# Fitting a minibinder to a VapC toxin

A protein surface that mixes hydrocarbon with charged and polar groups sets a binder two tasks. It must cover the nonpolar patches closely, and it must offer a partner to any polar group that it cuts off from water. The target here, a VapC family toxin of a type II toxin-antitoxin system from Pseudorhodoplanes sp., presents such a surface along its helices and their adjoining loops.

Target sequence: MRPMAIVDASVALKWFVTEPGSDLAIALLQSQPLAAPDFLLIELRAALWTRVRRNLSSLEDIRRAENEMAGIGIPLRPSSDFVRNAFDIALQLSHPIYDCLYLATALGINDLLVTADQRFLQVASASRYSGQVVALSSIAA

Starting binder, 67 residues: DIERIIREFIEEYLPNYSEELAREIIRLASSGKFSLVDFAFLFREHGVSTETGRAFVRLIRRIRDRQ

This is the structural model for those sequences.
Amino acid sequence: MRPMAIVDASVALKWFVTEPGSDLAIALLQSQPLAAPDFLLIELRAALWTRVRRNLSSLEDIRRAENEMAGIGIPLRPSSDFVRNAFDIALQLSHPIYDCLYLATALGINDLLVTADQRFLQVASASRYSGQVVALSSIAA
Amino acid sequence: DIERIIREFIEEYLPNYSEELAREIIRLASSGKFSLVDFAFLFREHGVSTETGRAFVRLIRRIRDRQ
């Protein structure tokens, strides 16, 4: 049985929109238990909205994606459980707290964070948290 | 015509599948509102390989792109 992993919006968005790595993100969901902080729900909608603004998706595609998100199917943890540690991590990394919330969630349940966000991966991998973060491309392949 | 394409995938990539799995794949694909997440959980439940799951995602993507 594979250990649980935390995912962020960069991974979960790939379940609902077609972009590079979507097959890897679905394979990850198929292969092991996943969870996330409930802030994920807001961040996914923000990402859909941004895709409309950037003309990357039609309104029809966005409506379909949002409907599919209603059945996300992974456990969501209260983000409030992890906010204090997320703030400490954000200070340590000089990085916005939103990304650090996912890392704090992974630390809080003693699991890894899987991300496709290359900027955050670079920041976390250069820190004392390097053992807690893995790239989607390295784990789902 | 999605159902025919899905049946061809099942015969090619899931030759030893259970009838139960085949019925669920067809039911979801025919519903008109399905998500790839639903198929990922279904495939996990039935022990389908991740290689086959990735092939299915690519098939669904091609179908959606042609529409």

Nothing here has been measured: the structures and all effects on binding are predictions.

In the starting model, the binder's helix 3 lays Leu36, Val37, Ala40 and Phe41 over a nonpolar patch that includes the target's Trp15, Phe16, Ile26 and Leu29. The binder's Phe43, Arg44, Val48 and Ser49 gather around target Gln30, while Arg54 and Arg58 on helix 4 form salt bridges with target Asp23. Each trial makes one or two swaps in the parent sequence, the best design up to that point. Swaps always refer to binder residues.

## Helices 3 and 4 across the target face

Trial 1. In the presence of Phe41Tyr, predicted binding appears unaffected. On helix 3, phenylalanine rests against target Leu29 and Gly73. Tyrosine keeps both contacts and adds hydrogen bonds to the backbone of target Ile72 and Ile74, while binder Thr50 leaves target Ser31. The new bonds may only repay the cost of taking a hydroxyl out of water. The parent sequence stands.

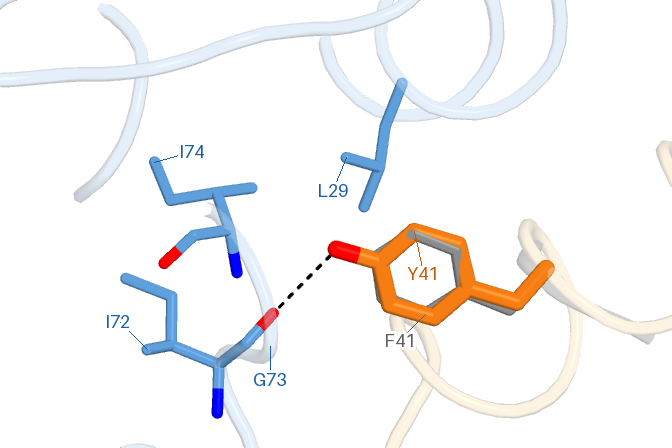
Phe41Tyr beside target Leu29, Ile72, Gly73 and Ile74, with the old side chain in gray, the new one in orange and target residues in blue. Only one of the repeated predictions is pictured each time, with dashes for its possible hydrogen bonds; the text counts only contacts that most of the models share.

Trial 2. The double swap Leu36Ile and Arg58Val is predicted to hurt binding. In the parent, Leu36 on helix 3 touches target Ile26, and Arg58 on helix 4 pairs with target Asp23. The variant cannot be placed reliably on the target. Valine cannot form the salt bridge and isoleucine has a different shape from leucine, so either could contribute. Neither is kept.

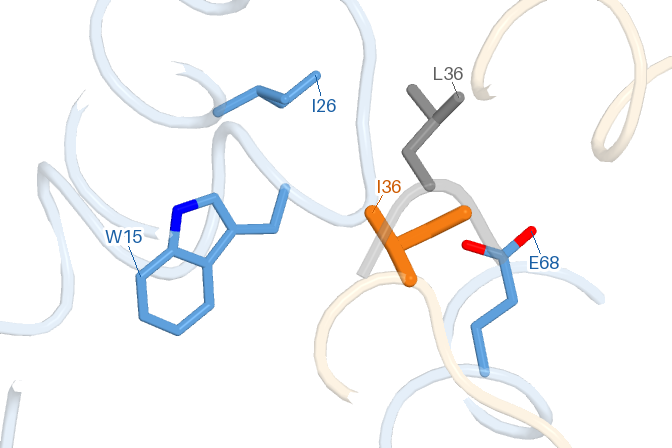
Leu36Ile with target Trp15, Ile26 and Glu68.

Trial 3. Arg61Ile brings a predicted gain in affinity. Both side chains at this helix 4 position lie against target Thr18, and binder Thr50 now also reaches target Gln30. Arginine has no salt bridge here, so a compact hydrocarbon may make the same contact without drawing a charge out of water. Ile61 enters the parent sequence.

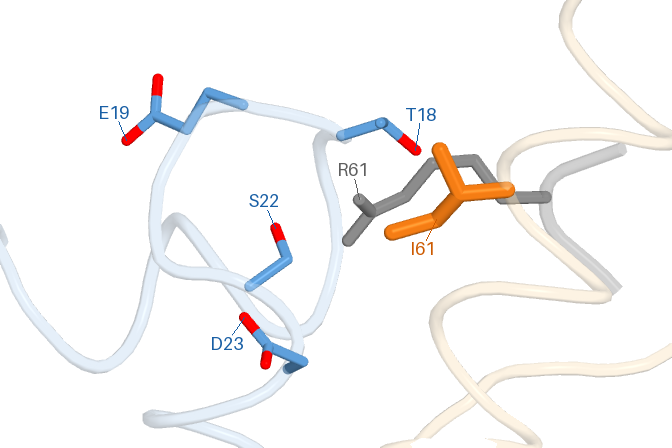
Arg61Ile with target Thr18, Glu19, Ser22 and Asp23.

Trial 4. If Phe43Tyr were made, binding would be expected to suffer severely. The helix 3 phenylalanine sits against target Gln30, whereas the tyrosine variant has no dependable bound model. The added hydroxyl may lack room or a partner, although without a structure this is conjecture. Phe43 stays.

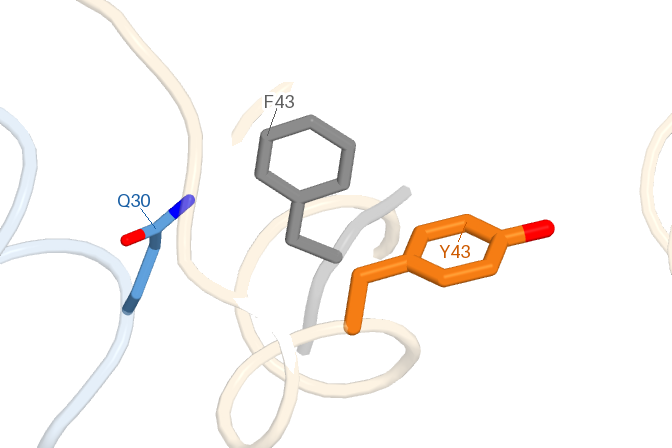
Phe43Tyr next to target Gln30.

Trial 5. Against the parent sequence, Val57Thr likely wins on predicted binding. Threonine keeps valine's contacts from helix 4 to target Asp23 and Ile26, and binder Thr50 loses its contact with target Gln30. No new hydrogen bond to the target accounts for the gain. One possibility is that exchanging a methyl for a hydroxyl suits the neighboring carboxylate while preserving the shape. Thr57 is carried forward.

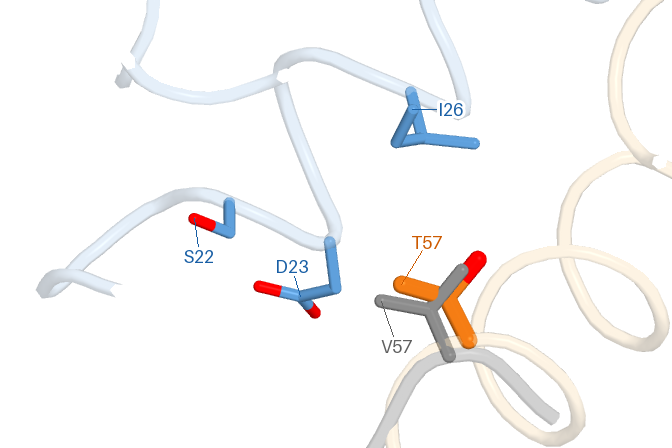
Val57Thr with target Ser22, Asp23 and Ile26.

## Helix 3 and its flanking loops

Trial 6. The computed effect of Leu36Ile alone on binding is strongly detrimental. Isoleucine still touches target Ile26, so the contacts do not explain the loss. The two residues are isomers, but isoleucine branches closer to the backbone, which may disturb the helix or its fit. The parent keeps Leu36.

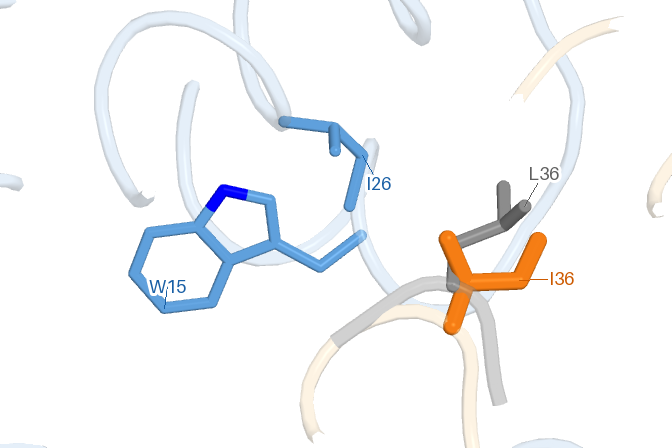
Leu36Ile with target Trp15 and Ile26.

Trial 7. With Lys33His, modelled binding appears unchanged. Neither residue makes a lasting contact with the target from this loop before helix 3, which probably explains why the lysine's charge can be spared. The swap is not adopted.

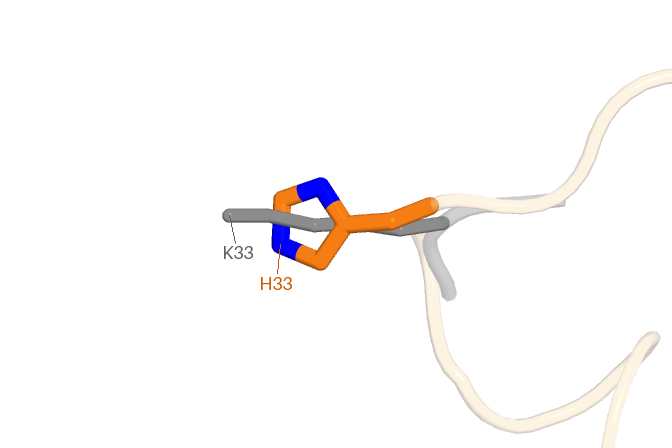
Lys33His, with no target residue near enough to be drawn.

Trial 8. The Leu36Gln swap hurts predicted binding. Glutamine still meets target Ile26, but brings a polar amide to a hydrocarbon surface. On helix 4, binder Arg54 stops packing against target Asp23, and Thr50 picks up target Ala27. The penalty is milder than with isoleucine, suggesting that shape matters here as well as nonpolar character. Leucine remains.

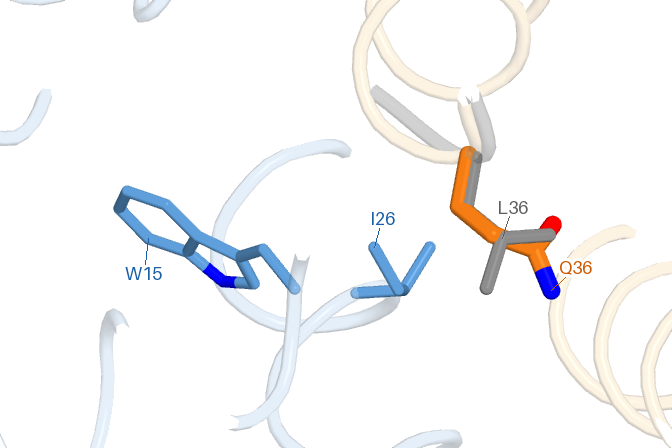
Leu36Gln with target Trp15 and Ile26.

Trial 9. Ser49Pro with Thr50Val leaves predicted affinity at parity. In the loop before helix 4, Ser49 takes part in a backbone hydrogen bond with target Gln30, which proline only grazes. On the helix itself, valine keeps threonine's contact with target Ser31 and adds Ala27. Extra packing may offset the lost bond, or both may matter little. The parent is unchanged.

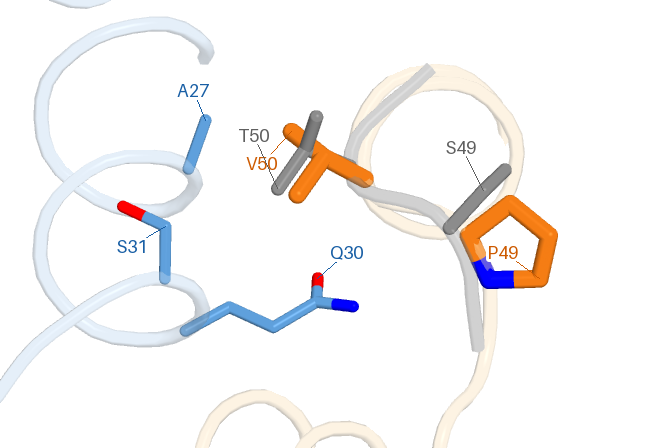
Ser49Pro and Thr50Val with target Ala27, Gln30 and Ser31.

Trial 10. If Val48Arg were made, binding would probably be badly compromised, according to the prediction. Val48, in the same loop, shares a backbone hydrogen bond with target Gln30, and the variant finds no convincing position on the target. Arginine has the same backbone groups, so its long, charged side chain may instead upset the loop that positions them. Valine is retained.

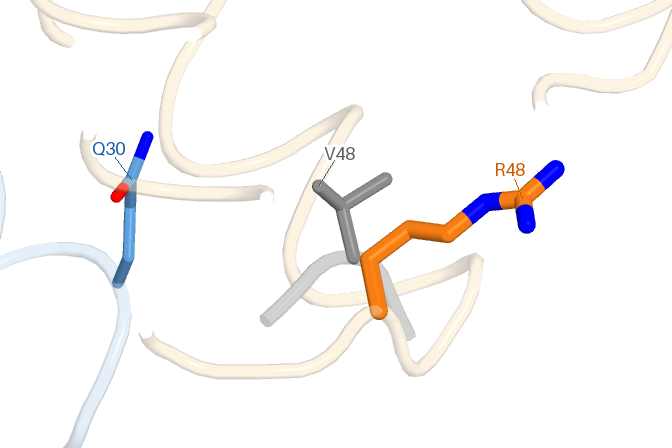
Val48Arg next to target Gln30.

Trial 11. Against the parent sequence, Phe41Tyr with Thr50Val likely ties on computed binding. Tyrosine retains the contacts with target Leu29 and Gly73, and also packs against target Ile72 and hydrogen-bonds to its backbone. Valine touches target Ser31 just as threonine does. As in trial 1, an added hydrogen bond comes without a clear benefit, and neither swap is taken up.

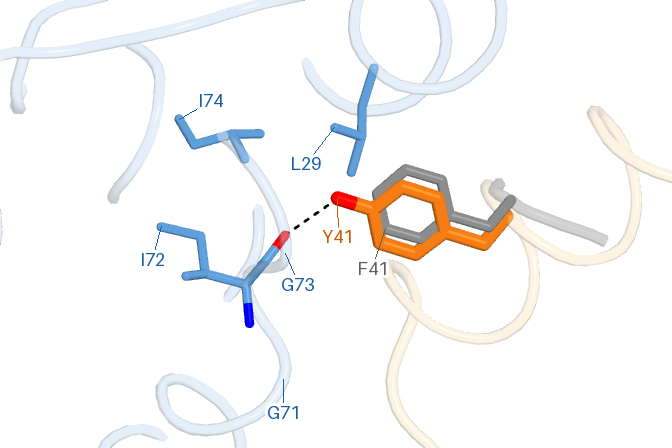
Phe41Tyr with target Leu29 and the stretch from Gly71 to Ile74.

## Charged and aromatic positions around the interface

Trial 12. The combined effect of Arg44Val and Arg64Met on predicted binding is highly detrimental. Binder Arg44, on helix 3, lies along target Gln30, Gln32 and Pro33 and hydrogen-bonds to the Gln32 backbone. Binder Arg64, on helix 4, pairs with target Glu68 but sits near the target's own Arg64. The variant yields no trustworthy complex. Any relief of that repulsion seems outweighed by lost polar interactions, though the blame cannot be divided. Both arginines stay.

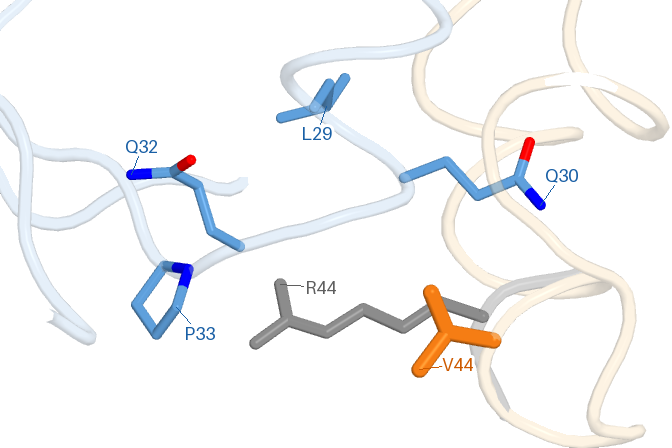
Arg44Val with target Leu29, Gln30, Gln32 and Pro33, the variant being laid onto the parent's pose.

Trial 13. In the presence of Phe34Gln, predicted binding appears much the same. From the loop before helix 3, either side chain only brushes target Glu68, so the aromatic ring seems to contribute little to the interface. The parent sequence stands.

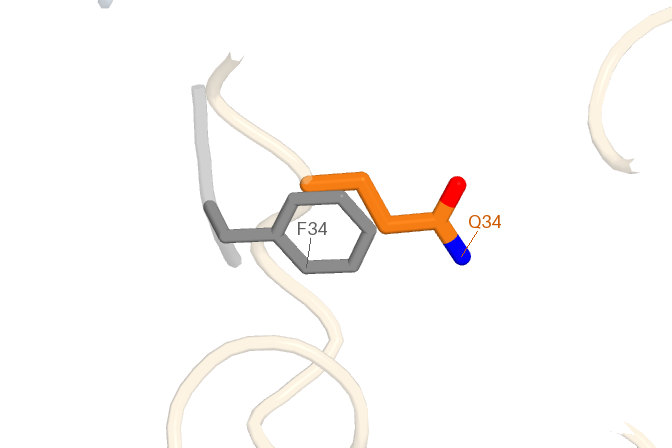
Phe34Gln, with no target residue close enough to appear.

Trial 14. The Arg58Tyr swap is predicted to hurt binding greatly. Both residues pack against target Asp23 from helix 4, but arginine's salt bridge becomes a hydrogen bond from tyrosine. A neutral donor is apparently a poor replacement for a positive charge beside this carboxylate, a reading also consistent with the Arg58Val variant in trial 2. Arg58 is kept.

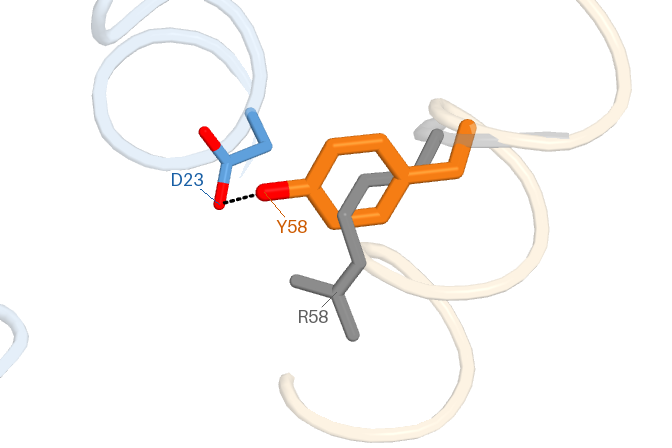
Arg58Tyr facing target Asp23.

Trial 15. Phe41Tyr with His46Leu gives a predicted gain in affinity. Tyrosine keeps target Leu29, trades Gly73 for Ile72 and hydrogen-bonds to the Ile72 backbone, while binder Arg54 loses contact with target Ala27. Position 46, also on helix 3, has no stable contact with the target as histidine or leucine. Since Phe41Tyr only ties in trials 1 and 11, leucine may help indirectly, perhaps by steadying the binder. It is not tested alone, however, so the credit goes to the pair. Both enter the parent sequence.

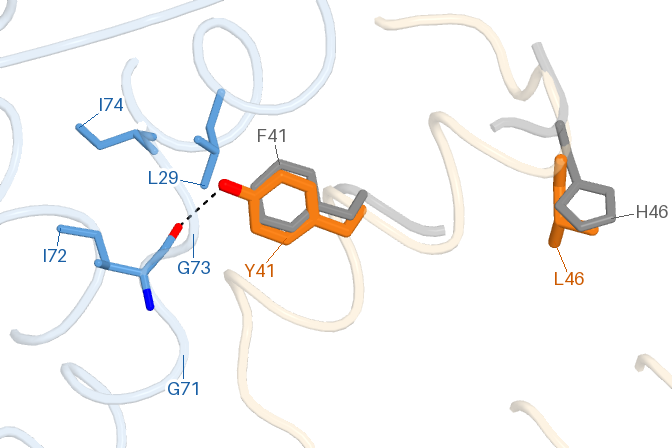
Phe41Tyr and His46Leu, with target Leu29 and Gly71 to Ile74.

Trial 16. If Arg44Asn were made, binding would be expected to weaken sharply. Arginine lies against target Gln30 and hydrogen-bonds to the backbone of target Gln32; with asparagine, the binding mode is uncertain. Asparagine can donate hydrogen bonds but is short and uncharged, as is the valine of trial 12, so reach or charge probably matters. Arg44 remains.

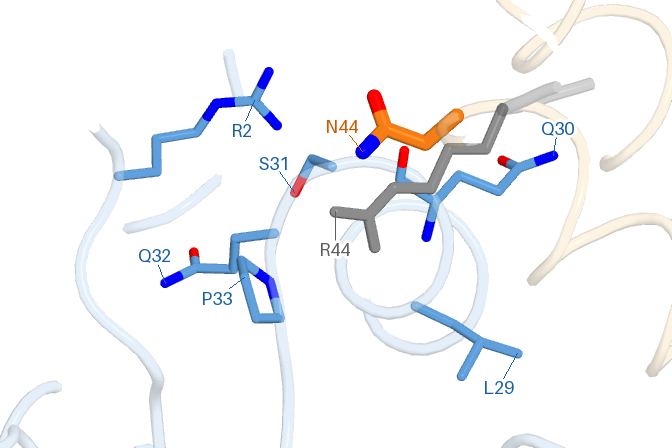
Arg44Asn with target Arg2 and the stretch from Leu29 to Pro33.

## The contacts around target Leu29 and Asp23

Trial 17. Against the parent sequence, Ala40Asp with Tyr41His likely loses heavily on predicted binding. On helix 3, Ala40 fits against target Leu29 and Gln30, beside the contacts of Tyr41 with Leu29 and Ile72. No reliable complex emerges. Aspartate would put a charge next to hydrocarbon, and histidine might fall short of the Ile72 backbone, but their effects cannot be separated. Both are discarded.

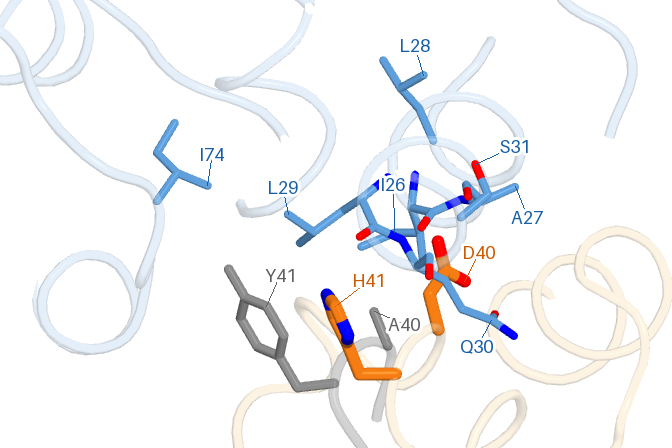
Ala40Asp and Tyr41His with target Ile26 to Ser31 and Ile74, the variant being overlaid on the parent's pose.

Trial 18. The computed effect of Ile60Met on binding is neutral. This helix 4 position makes no persistent contact with the target before or after, and one nonpolar side chain seems to serve as well as the other. Isoleucine stays.

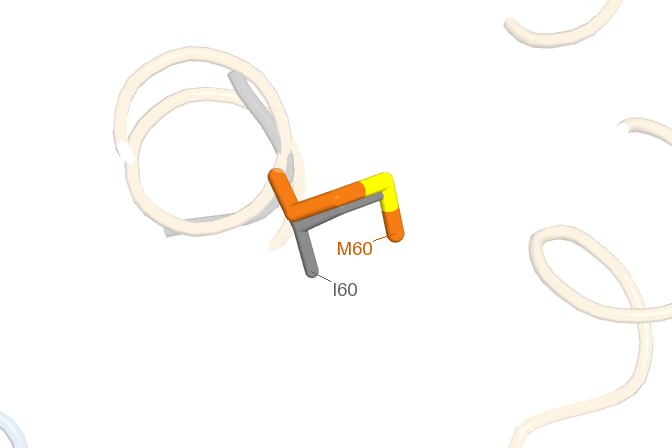
Ile60Met, with no target residue within drawing range.

Trial 19. In the presence of Leu36Trp and Arg54His, predicted binding appears greatly diminished. In the parent, Leu36 meets target Ile26, while Arg54 on helix 4 packs against target Asp23 and Leu24 and forms a salt bridge with Asp23. The variant cannot be positioned with confidence. A bulky indole may crowd the first site, and a short, mostly neutral histidine may fail to hold the bridge. Either could be responsible, and neither is kept.

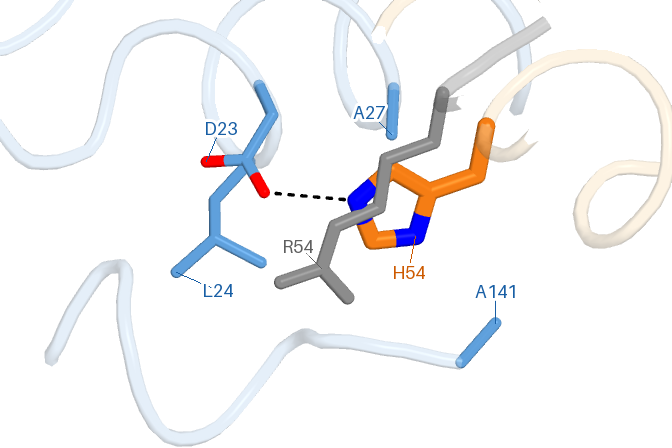
Arg54His with target Asp23, Leu24, Ala27 and Ala141.

## What the target asks of a binder

The best design overall is that of trial 15, carrying Phe41Tyr, His46Leu, Val57Thr and Arg61Ile. It is predicted to bind far better than the starting design, and its interface is modelled with confidence.

Final sequence: DIERIIREFIEEYLPNYSEELAREIIRLASSGKFSLVDFAYLFRELGVSTETGRAFTRLIIRIRDRQ

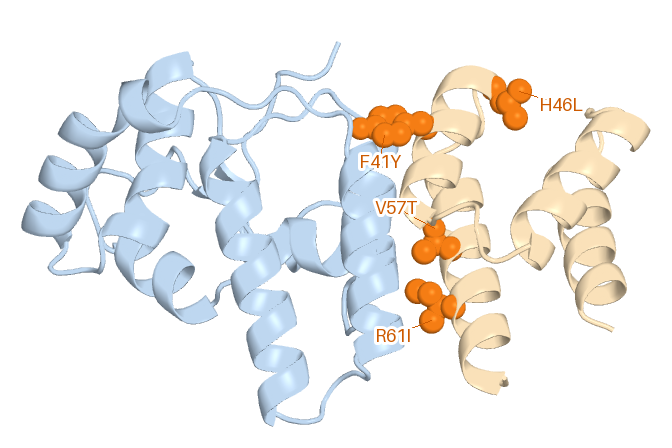
The final complex, with the target in pale blue, the binder in pale orange and the side chains that differ from the start as orange spheres.

Over the target's nonpolar patch, the predictions favor closely fitted side chains on helix 3. Leucine at binder position 36 does better against target Ile26 than either its isomer or a polar amide. Val37, which is never varied, covers target Trp15, Phe16 and Leu29, with the small Ala40 nearby. Position 41 accepts phenylalanine or tyrosine, although tyrosine's gain appears only alongside Leu46.

Around target Gln30, the models favor Phe43 without an added hydroxyl, a long Arg44 that reaches the target's Gln32 backbone, and a compact Val48 in the loop. On helix 4, they favor positive charge facing target Asp23, most clearly at Arg58 and less certainly at Arg54, together with threonine at 57 and a nonpolar isoleucine at 61 against target Thr18. Binder positions 33, 34, 49, 50 and 60 tolerate the swaps tried.

The predictions argue against reshaping Leu36, enlarging Phe43 or Val48, shortening Arg44, and trading a salt bridge to target Asp23 for a neutral hydrogen bond. With less certainty, because each comes from a double swap, they also discourage bulk at binder position 36 and negative charge at position 40.